# A minibinder for a putative metal-dependent hydrolase

Our target is a putative metal-dependent hydrolase from a Saprospiraceae bacterium, possibly just one domain of it: MSDKKIQIENLRFPVGRFAPKDHYSEASRKADIASLESLPGQLNEILSKLSTKQIDTPYREGGWTVRQLIHHIADSHMNSFIRFKLALTENNPVIKPYKQDDWVQMKESMEMPYEVSLKIIEGVHARLVKTIKDMSAEDFNRTLRHPEWKRDLTLDLMLALYGWHSRHHFAHITSLVEREG

Our starting design is a 71-residue minibinder: MSEIEKLENFSFEEFNDFEYEFQKRKGGAVFPFDYNGFSAAVQEKLPDVSEDEAFDVFLALWDKFEDRLYQ

Computed backbone of the complex, before any changes:
Amino acid sequence: MSDKKIQIENLRFPVGRFAPKDHYSEASRKADIASLESLPGQLNEILSKLSTKQIDTPYREGGWTVRQLIHHIADSHMNSFIRFKLALTENNPVIKPYKQDDWVQMKESMEMPYEVSLKIIEGVHARLVKTIKDMSAEDFNRTLRHPEWKRDLTLDLMLALYGWHSRHHFAHITSLVEREG
Amino acid sequence: MSEIEKLENFSFEEFNDFEYEFQKRKGGAVFPFDYNGFSAAVQEKLPDVSEDEAFDVFLALWDKFEDRLYQ
């Protein structure tokens, strides 16, 4: 792979691509829960240090602005929280996928202050973490059906995915700050 | 059409299905669009395609379908 392609990959996936496993240990679950717990405070701290110009800067060439990214995290993690509740209260429910690019290109997501979505993230993460901490060992084997992927996803995998997703998008912001110095 | 061009022209469903059956045989077909699964499927089905070529194709398909991944 060329050096340019490696640089683009690192900008897109600063903590690496999500690497799914068949099984997750208690230690792995604790680490992912910790990532979810940490994200609202991490975002509060780093965003408070950014200018309006930086907030409206794409986190990479061809990427979303930081403003769009924060609204995306709120949208994505609201959907994740709902999907957890569906899978915990229904047998293998079919979830509704959403078009994340179309969502962040809405005028609302391009213009609203990021602080509005940061409040959503704070509330959603508090409730999501409580929900996950209350799950029994058996609950992690419960599934939801992703209709476009035609796959059943365990809640075990969902926790790992959103632990990674939290670290992934936080790293987009820290990487931008480091490059701009 | 070359093997690489055929891969690059995958629909979303073809991309999703291409690695799923390989991962399913290995007992780990739980998440789509994993490069390890894609690369393994290419190496099995199209052994003349190099790992660098497989990675380039994966990135092209990823860019094409990014909006449908992780949603």

Let's look at the site. The target's Trp149 and Arg151 meet the binder's second helix and the loop after it, and that loop also reaches the target's Pro20 and Leu157. The binder's fourth helix runs past a basic stretch of the target that includes Lys5, Arg12 and Arg17.

All the structures here are models, and every statement about binding is predicted from a modeled interface, not measured. In each round we mutate the binder and compare it with the best design so far, the reference.

## Round 1: F12L and Y20E

F12L with Y20E is predicted to be deleterious. In the reference, the binder's Phe12 grazes the target's Glu148 and Trp149, while its Tyr20 lies against the target's Arg151. You might expect glutamate to pair with that arginine, but the mutant cannot be placed reliably. Losing either aromatic ring could be the cause, and we keep the starting design.

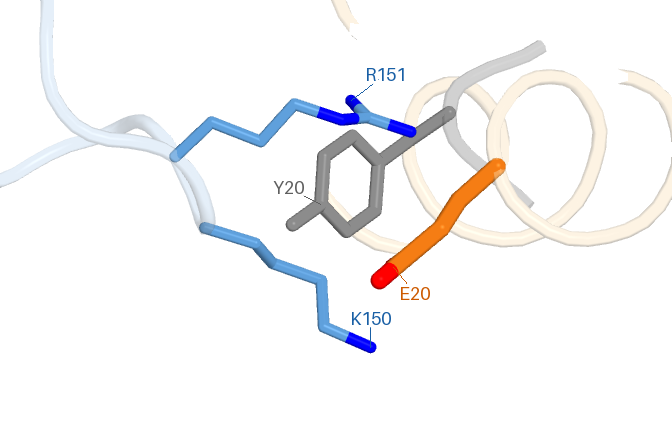
Y20E beside the target's Lys150 and Arg151, with the old side chain in gray, the new one in orange and target residues in blue. These views use one predicted model apiece and draw its polar contacts as dashes; a bond that most other predictions lack is treated as absent in the text.

## Round 2: F12Q, D63N, R68M and Y70E

With F12Q, D63N, R68M and Y70E, predicted affinity falls sharply. The binder's Asp63 and Arg68 form salt bridges with the target's Arg12 and Glu148, respectively, and neutral replacements cannot do that. The binder also gives up the Tyr70 ring that rests on the target's Leu161 and Trp164. Without a dependable pose we cannot apportion blame, and the reference stands.

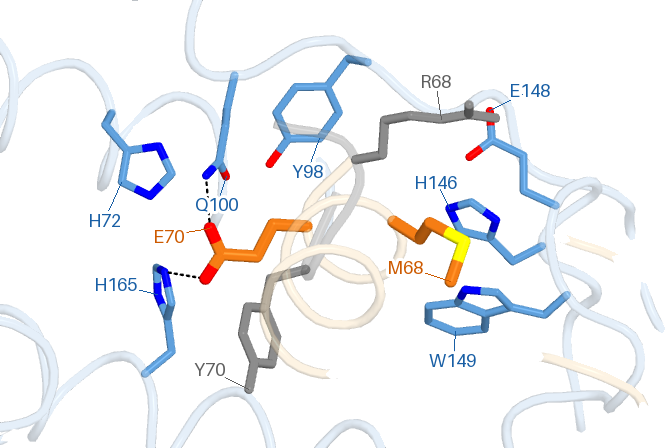
Y70E and R68M among target residues including Gln100, Glu148 and Trp149.

## Round 3: N16K, F55M, L59M and D63S

Next come N16K, F55M, L59M and D63S, which are predicted to be highly damaging. The binder's Asn16 hydrogen-bonds to the target's Arg151 and to the backbone of its Trp149. Lysine would bring a positive charge near that arginine, while serine at binder position 63 forfeits the salt bridge to the target's Arg12. Both are plausible costs, but the mutant's placement is uncertain. We discard all four.

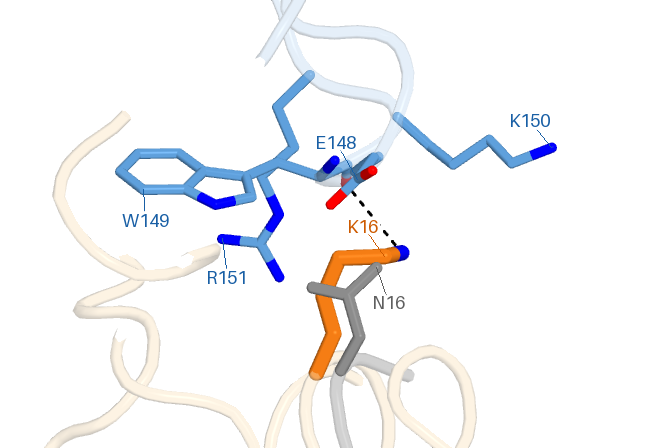
N16K next to target residues Glu148 through Arg151.

## Round 4: F12W, Q23N, D56E and Q71N

The combination F12W, Q23N, D56E and Q71N is predicted to be neutral. The binder's Trp12 settles against the target's Trp149, and its Glu56 preserves the salt bridge to the target's Lys5. Its shorter Asn23 loses a faint contact with the target's Arg151. At the binder's tail, Asn71 leaves the target's Tyr98 and hydrogen-bonds to its His146, Glu148 and Trp149. New contacts bring no net gain, so the reference stays.

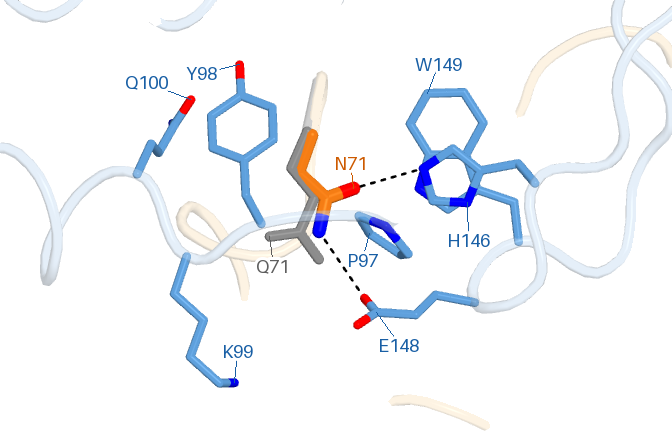
Q71N with target residues including Tyr98, His146, Glu148 and Trp149.

## Round 5: G27A and W62L

G27A and W62L are predicted to be tolerated, with no real change. The binder's Ala27 only brushes the target's Asp22, as glycine did. Its Leu62 still meets the target's Arg17 but no longer reaches Phe13, suggesting that the large tryptophan is dispensable. Neither mutation is carried forward.

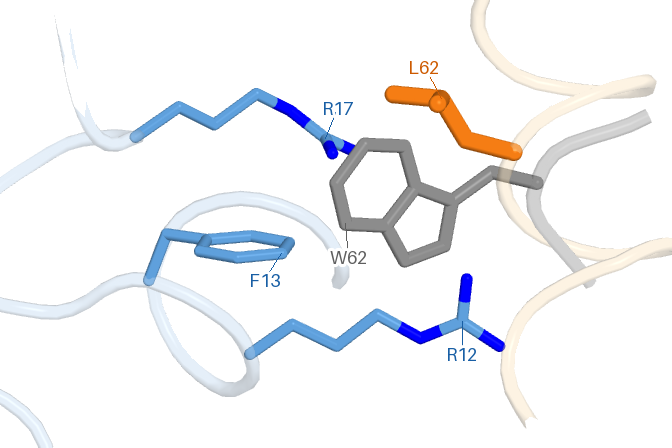
W62L near the target's Arg12, Phe13 and Arg17.

## Round 6: Y70N

Y70N, on its own, is predicted to be beneficial. The binder's Tyr70 lay against the target's Leu161 and Trp164, whereas Asn70 sits against its Gln100. The binder's Trp62 also loses contact with the target's Arg17. Why should giving up hydrophobic packing help? The contacts don't settle it, though a small, uncharged amide may fit this end of the binder more easily. This is our new reference.

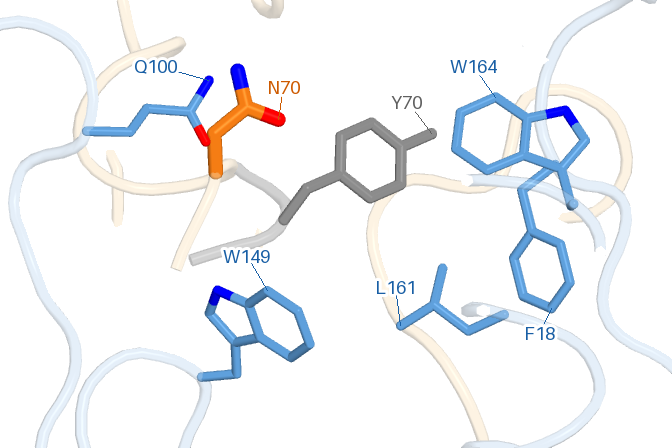
Y70N with target residues including Gln100, Leu161 and Trp164.

## Round 7: G28V, F33M, V49A and A60K

Predicted affinity rises with G28V, F33M, V49A and A60K. Yet none of the new side chains touches the target consistently, and binder position 33 loses its packing on the target's Trp149.

The gains appear elsewhere. The binder's Glu19 forms a salt bridge with the target's Arg151, and the backbone of its Phe31 hydrogen-bonds to the same residue. The binder's Ala29 now meets the target's Lys21. Perhaps the loop has settled differently, although no single mutation can take the credit. We keep all four.

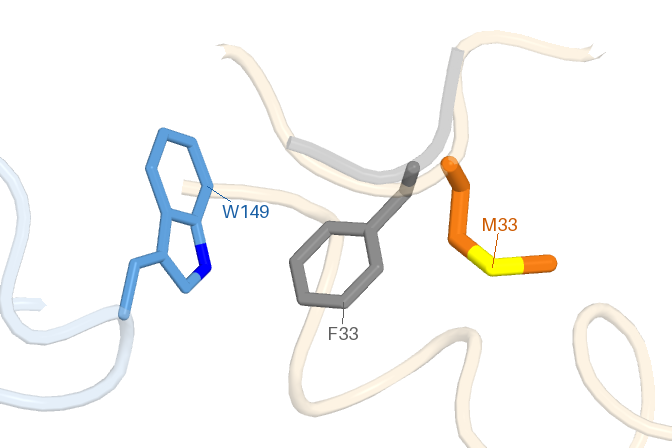
F33M beside the target's Trp149.

## Round 8: G27F and Q71N

G27F together with Q71N is expected to hurt badly. In the reference, the binder's Gly27 skims the target's Asp22 and its Gln71 rests on the target's Tyr98. The mutant has no trustworthy pose. Since Ala27 and Asn71 each appeared in a neutral round, a bulky ring in the binder's loop is the likelier culprit, though the background has changed since then. We drop both.

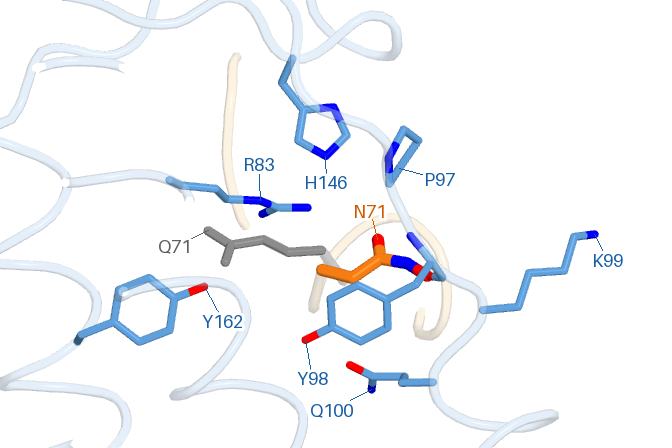
Q71N with target residues including Arg83, Tyr98 and His146.

## Round 9: F12H, E19D, F31L and D52N

For F12H, E19D, F31L and D52N, we see a large fall in predicted affinity. The binder's Phe31 fills a hydrophobic patch formed by the target's Phe18, Pro20, Trp149, Leu157 and Leu161, and leucine offers less surface. Shortening the binder's Glu19 may strain its salt bridge to the target's Arg151. The binder's Asp52, which hydrogen-bonds to the backbone of the target's Met1, also loses its charge. No reliable pose emerges to separate these possibilities, and the reference is unchanged.

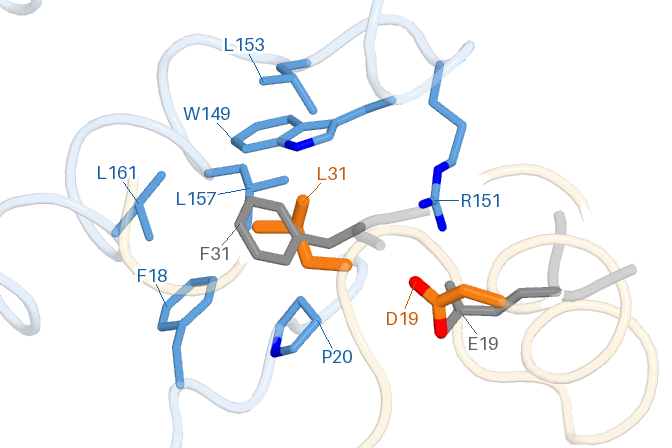
F31L and E19D with target residues including Pro20, Trp149, Arg151 and Leu157.

## Round 10: Y35L and F55Y

Y35L and F55Y are predicted to be advantageous. The binder's Tyr35 had no lasting contact, but Leu35 packs against the target's Arg17, whose long aliphatic stem can suit a hydrophobic neighbor. Binder position 55 trades packing on the target's Met1 for a light touch on Glu9. Meanwhile, the backbone of the binder's Val30 gains a hydrogen bond to the target's Arg151. The pair enters the reference together.

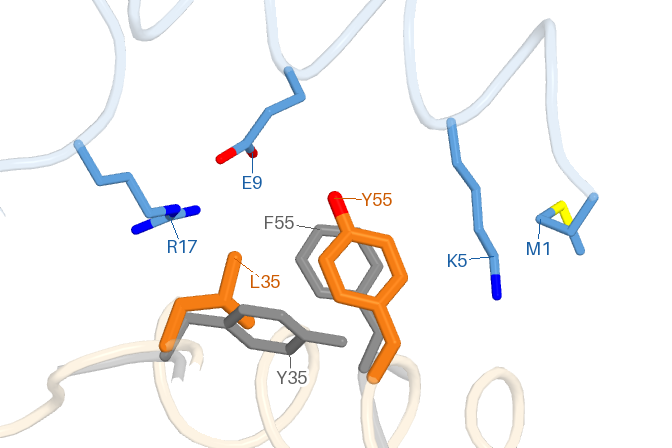
F55Y and Y35L with the target's Met1, Lys5, Glu9 and Arg17.

## Round 11: L69M

The single mutation L69M is predicted to be deleterious. The binder's Leu69, in its fourth helix, only just reaches the target's Trp149, while methionine packs against it. So closer contact does not explain this result. One possibility is that the more flexible side chain costs more to hold in place. We retain leucine.

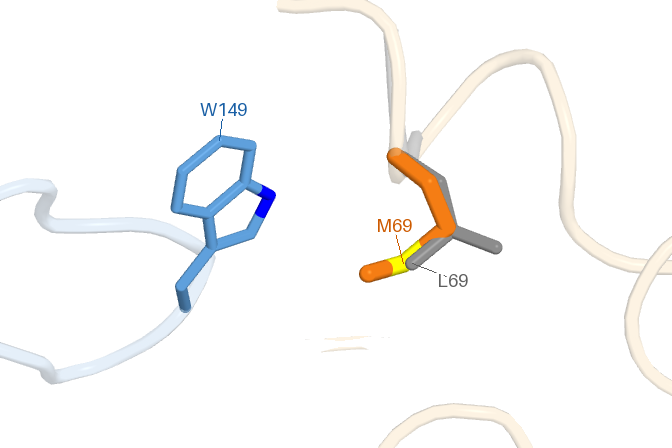
L69M beside the target's Trp149.

## Round 12: A29L and W62E

With A29L and W62E, predicted affinity drops steeply. The binder's Glu62 exchanges tryptophan's packing on the target's Phe13 for salt bridges with Arg12 and Arg17, which looks attractive. But the binder's Leu29 loses the contacts alanine had with the target's Pro20 and Lys21. The binder's Phe31 also loses its backbone hydrogen bond to the target's Arg151, and its Asp63 no longer pairs with the target's Arg12. These losses may outweigh the new bridges, and the reference stays.

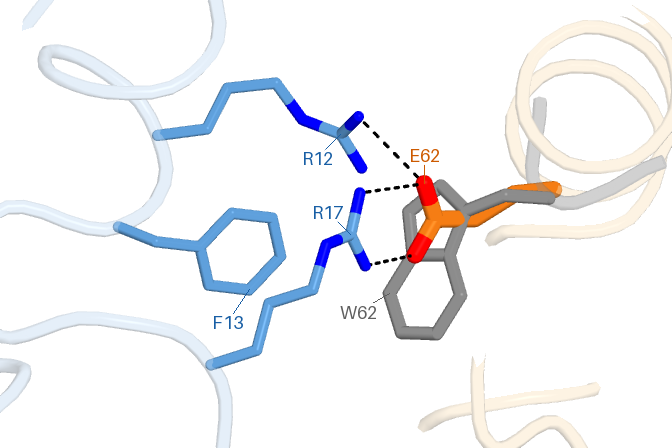
W62E with the target's Arg12, Phe13 and Arg17.

## Round 13: E19V, A29L, F31L and W62E

Now take E19V, A29L, F31L and W62E, which together are expected to help. The binder's Glu62 again bridges the target's Arg12 and Arg17. This time its Leu29 packs against the target's Pro20, Lys21, Asp22 and Leu157, with a backbone hydrogen bond to Asp22. The binder's Leu31 takes a smaller footprint on the target's Pro20 and Leu153, and its Met33 reaches the target's Trp149. Its Val19 gives up the salt bridge to the target's Arg151.

Compare this with the previous round: adding E19V and F31L reverses the prediction. A reasonable inference is that shrinking binder residue 31 makes room for Leu29, though we cannot exclude a role for Val19. All four go into the reference.

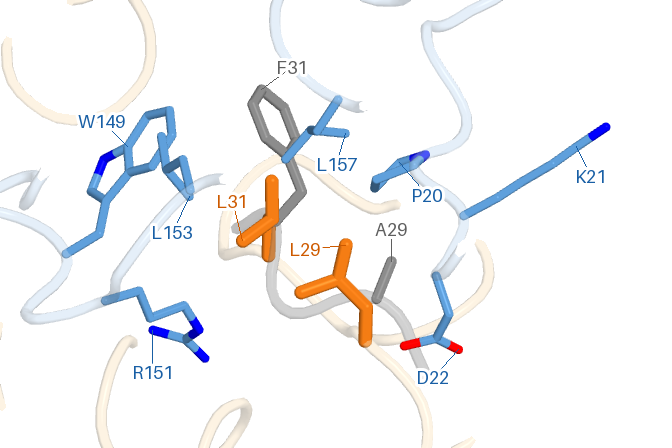
F31L and A29L with target residues including Pro20, Lys21, Asp22, Leu153 and Leu157.

## Round 14: D34V

D34V is predicted to be damaging. Aspartate and valine at this binder position both pack on the target's Pro20, so the contacts offer no explanation. Aspartate might support the shape of the loop in a way that branched, nonpolar valine cannot. We keep Asp34.

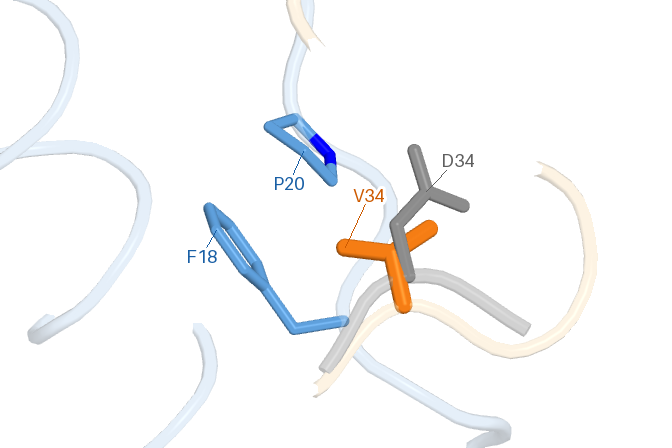
D34V near the target's Phe18 and Pro20.

## Round 15: L31V and L59A

Predicted affinity falls with L31V and L59A. The binder's Val31 keeps the target's Pro20 but swaps Leu153 for Trp149. Its Ala59 loses leucine's light contacts with the target's Arg12 and Arg17. Trimming both side chains may leave the interface underfilled, even though the binder's Met33 now reaches the target's Leu161. Both leucines stay.

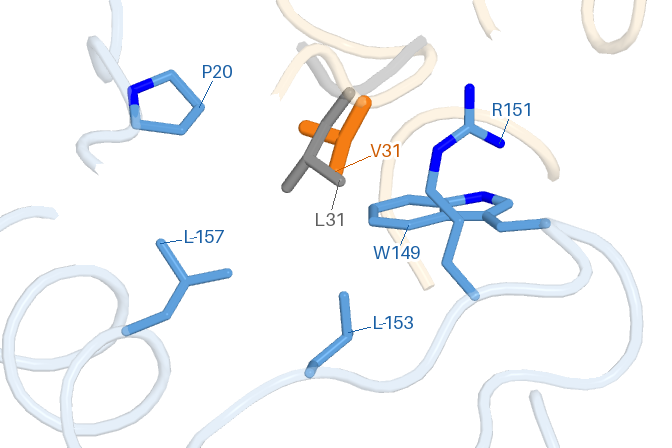
L31V with target residues including Pro20, Trp149 and Leu153.

## Round 16: F12M and R68K

F12M and R68K are expected to hurt. The binder's Phe12 now packs on the target's Glu148, whereas methionine only grazes it. The binder's Lys68 keeps the backbone hydrogen bond to the target's Trp149 but loses arginine's salt bridge to Glu148. Both mutations loosen the hold on the same glutamate, which may explain the result. We keep neither.

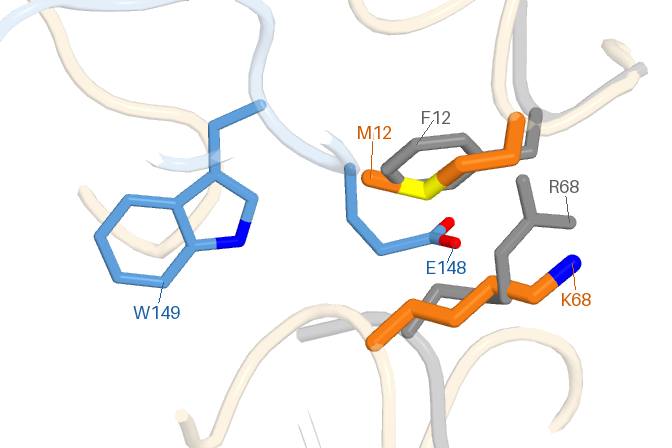
R68K and F12M beside the target's Glu148 and Trp149.

## What this target wants

The best design overall comes from round 13 and carries the mutations of rounds 6, 7 and 10 as well. Its interface is modeled with confidence, and its predicted binding is far better than that of the start.

Here is its sequence: MSEIEKLENFSFEEFNDFVYEFQKRKGVLVLPMDLNGFSAAVQEKLPDASEDEAYDVFLKLEDKFEDRLNQ

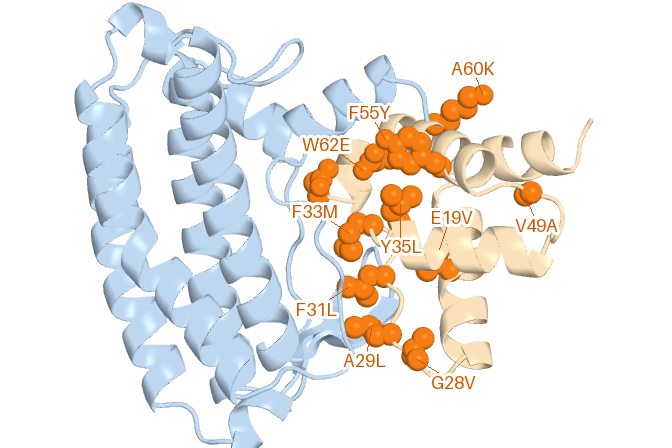
The final complex, with the target in pale blue, the binder in pale orange and side chains that differ from the start as orange spheres.

So what do the predictions favor? Around the target's Glu148, Trp149 and Arg151, they favor a binder with aromatic rings at 12 and 20, a hydrogen-bonding asparagine at 16 and a salt-bridging arginine at 68. These preferences come from combined mutations, so each is tentative.

Over the target's Pro20, Leu153 and Leu157, they favor medium-sized hydrophobic side chains fitted as a set, with leucines at binder positions 29 and 31. The target's Lys5, Arg12 and Arg17 are matched by the binder's acidic Asp56 and Glu62, with its Leu35 alongside. The binder's Tyr55 hydrogen-bonds to the target's Glu9, and a small, neutral amide at binder position 70 suits the neighborhood of the target's Gln100.

The predictions argue against valine at binder position 34 and methionine at 69. Less certainly, they disfavor a bulky ring at 27, lysine at 16 or 68, and Leu29 while Phe31 remains. Above all, they favor choosing neighboring side chains together, because an added contact alone does not ensure better predicted binding.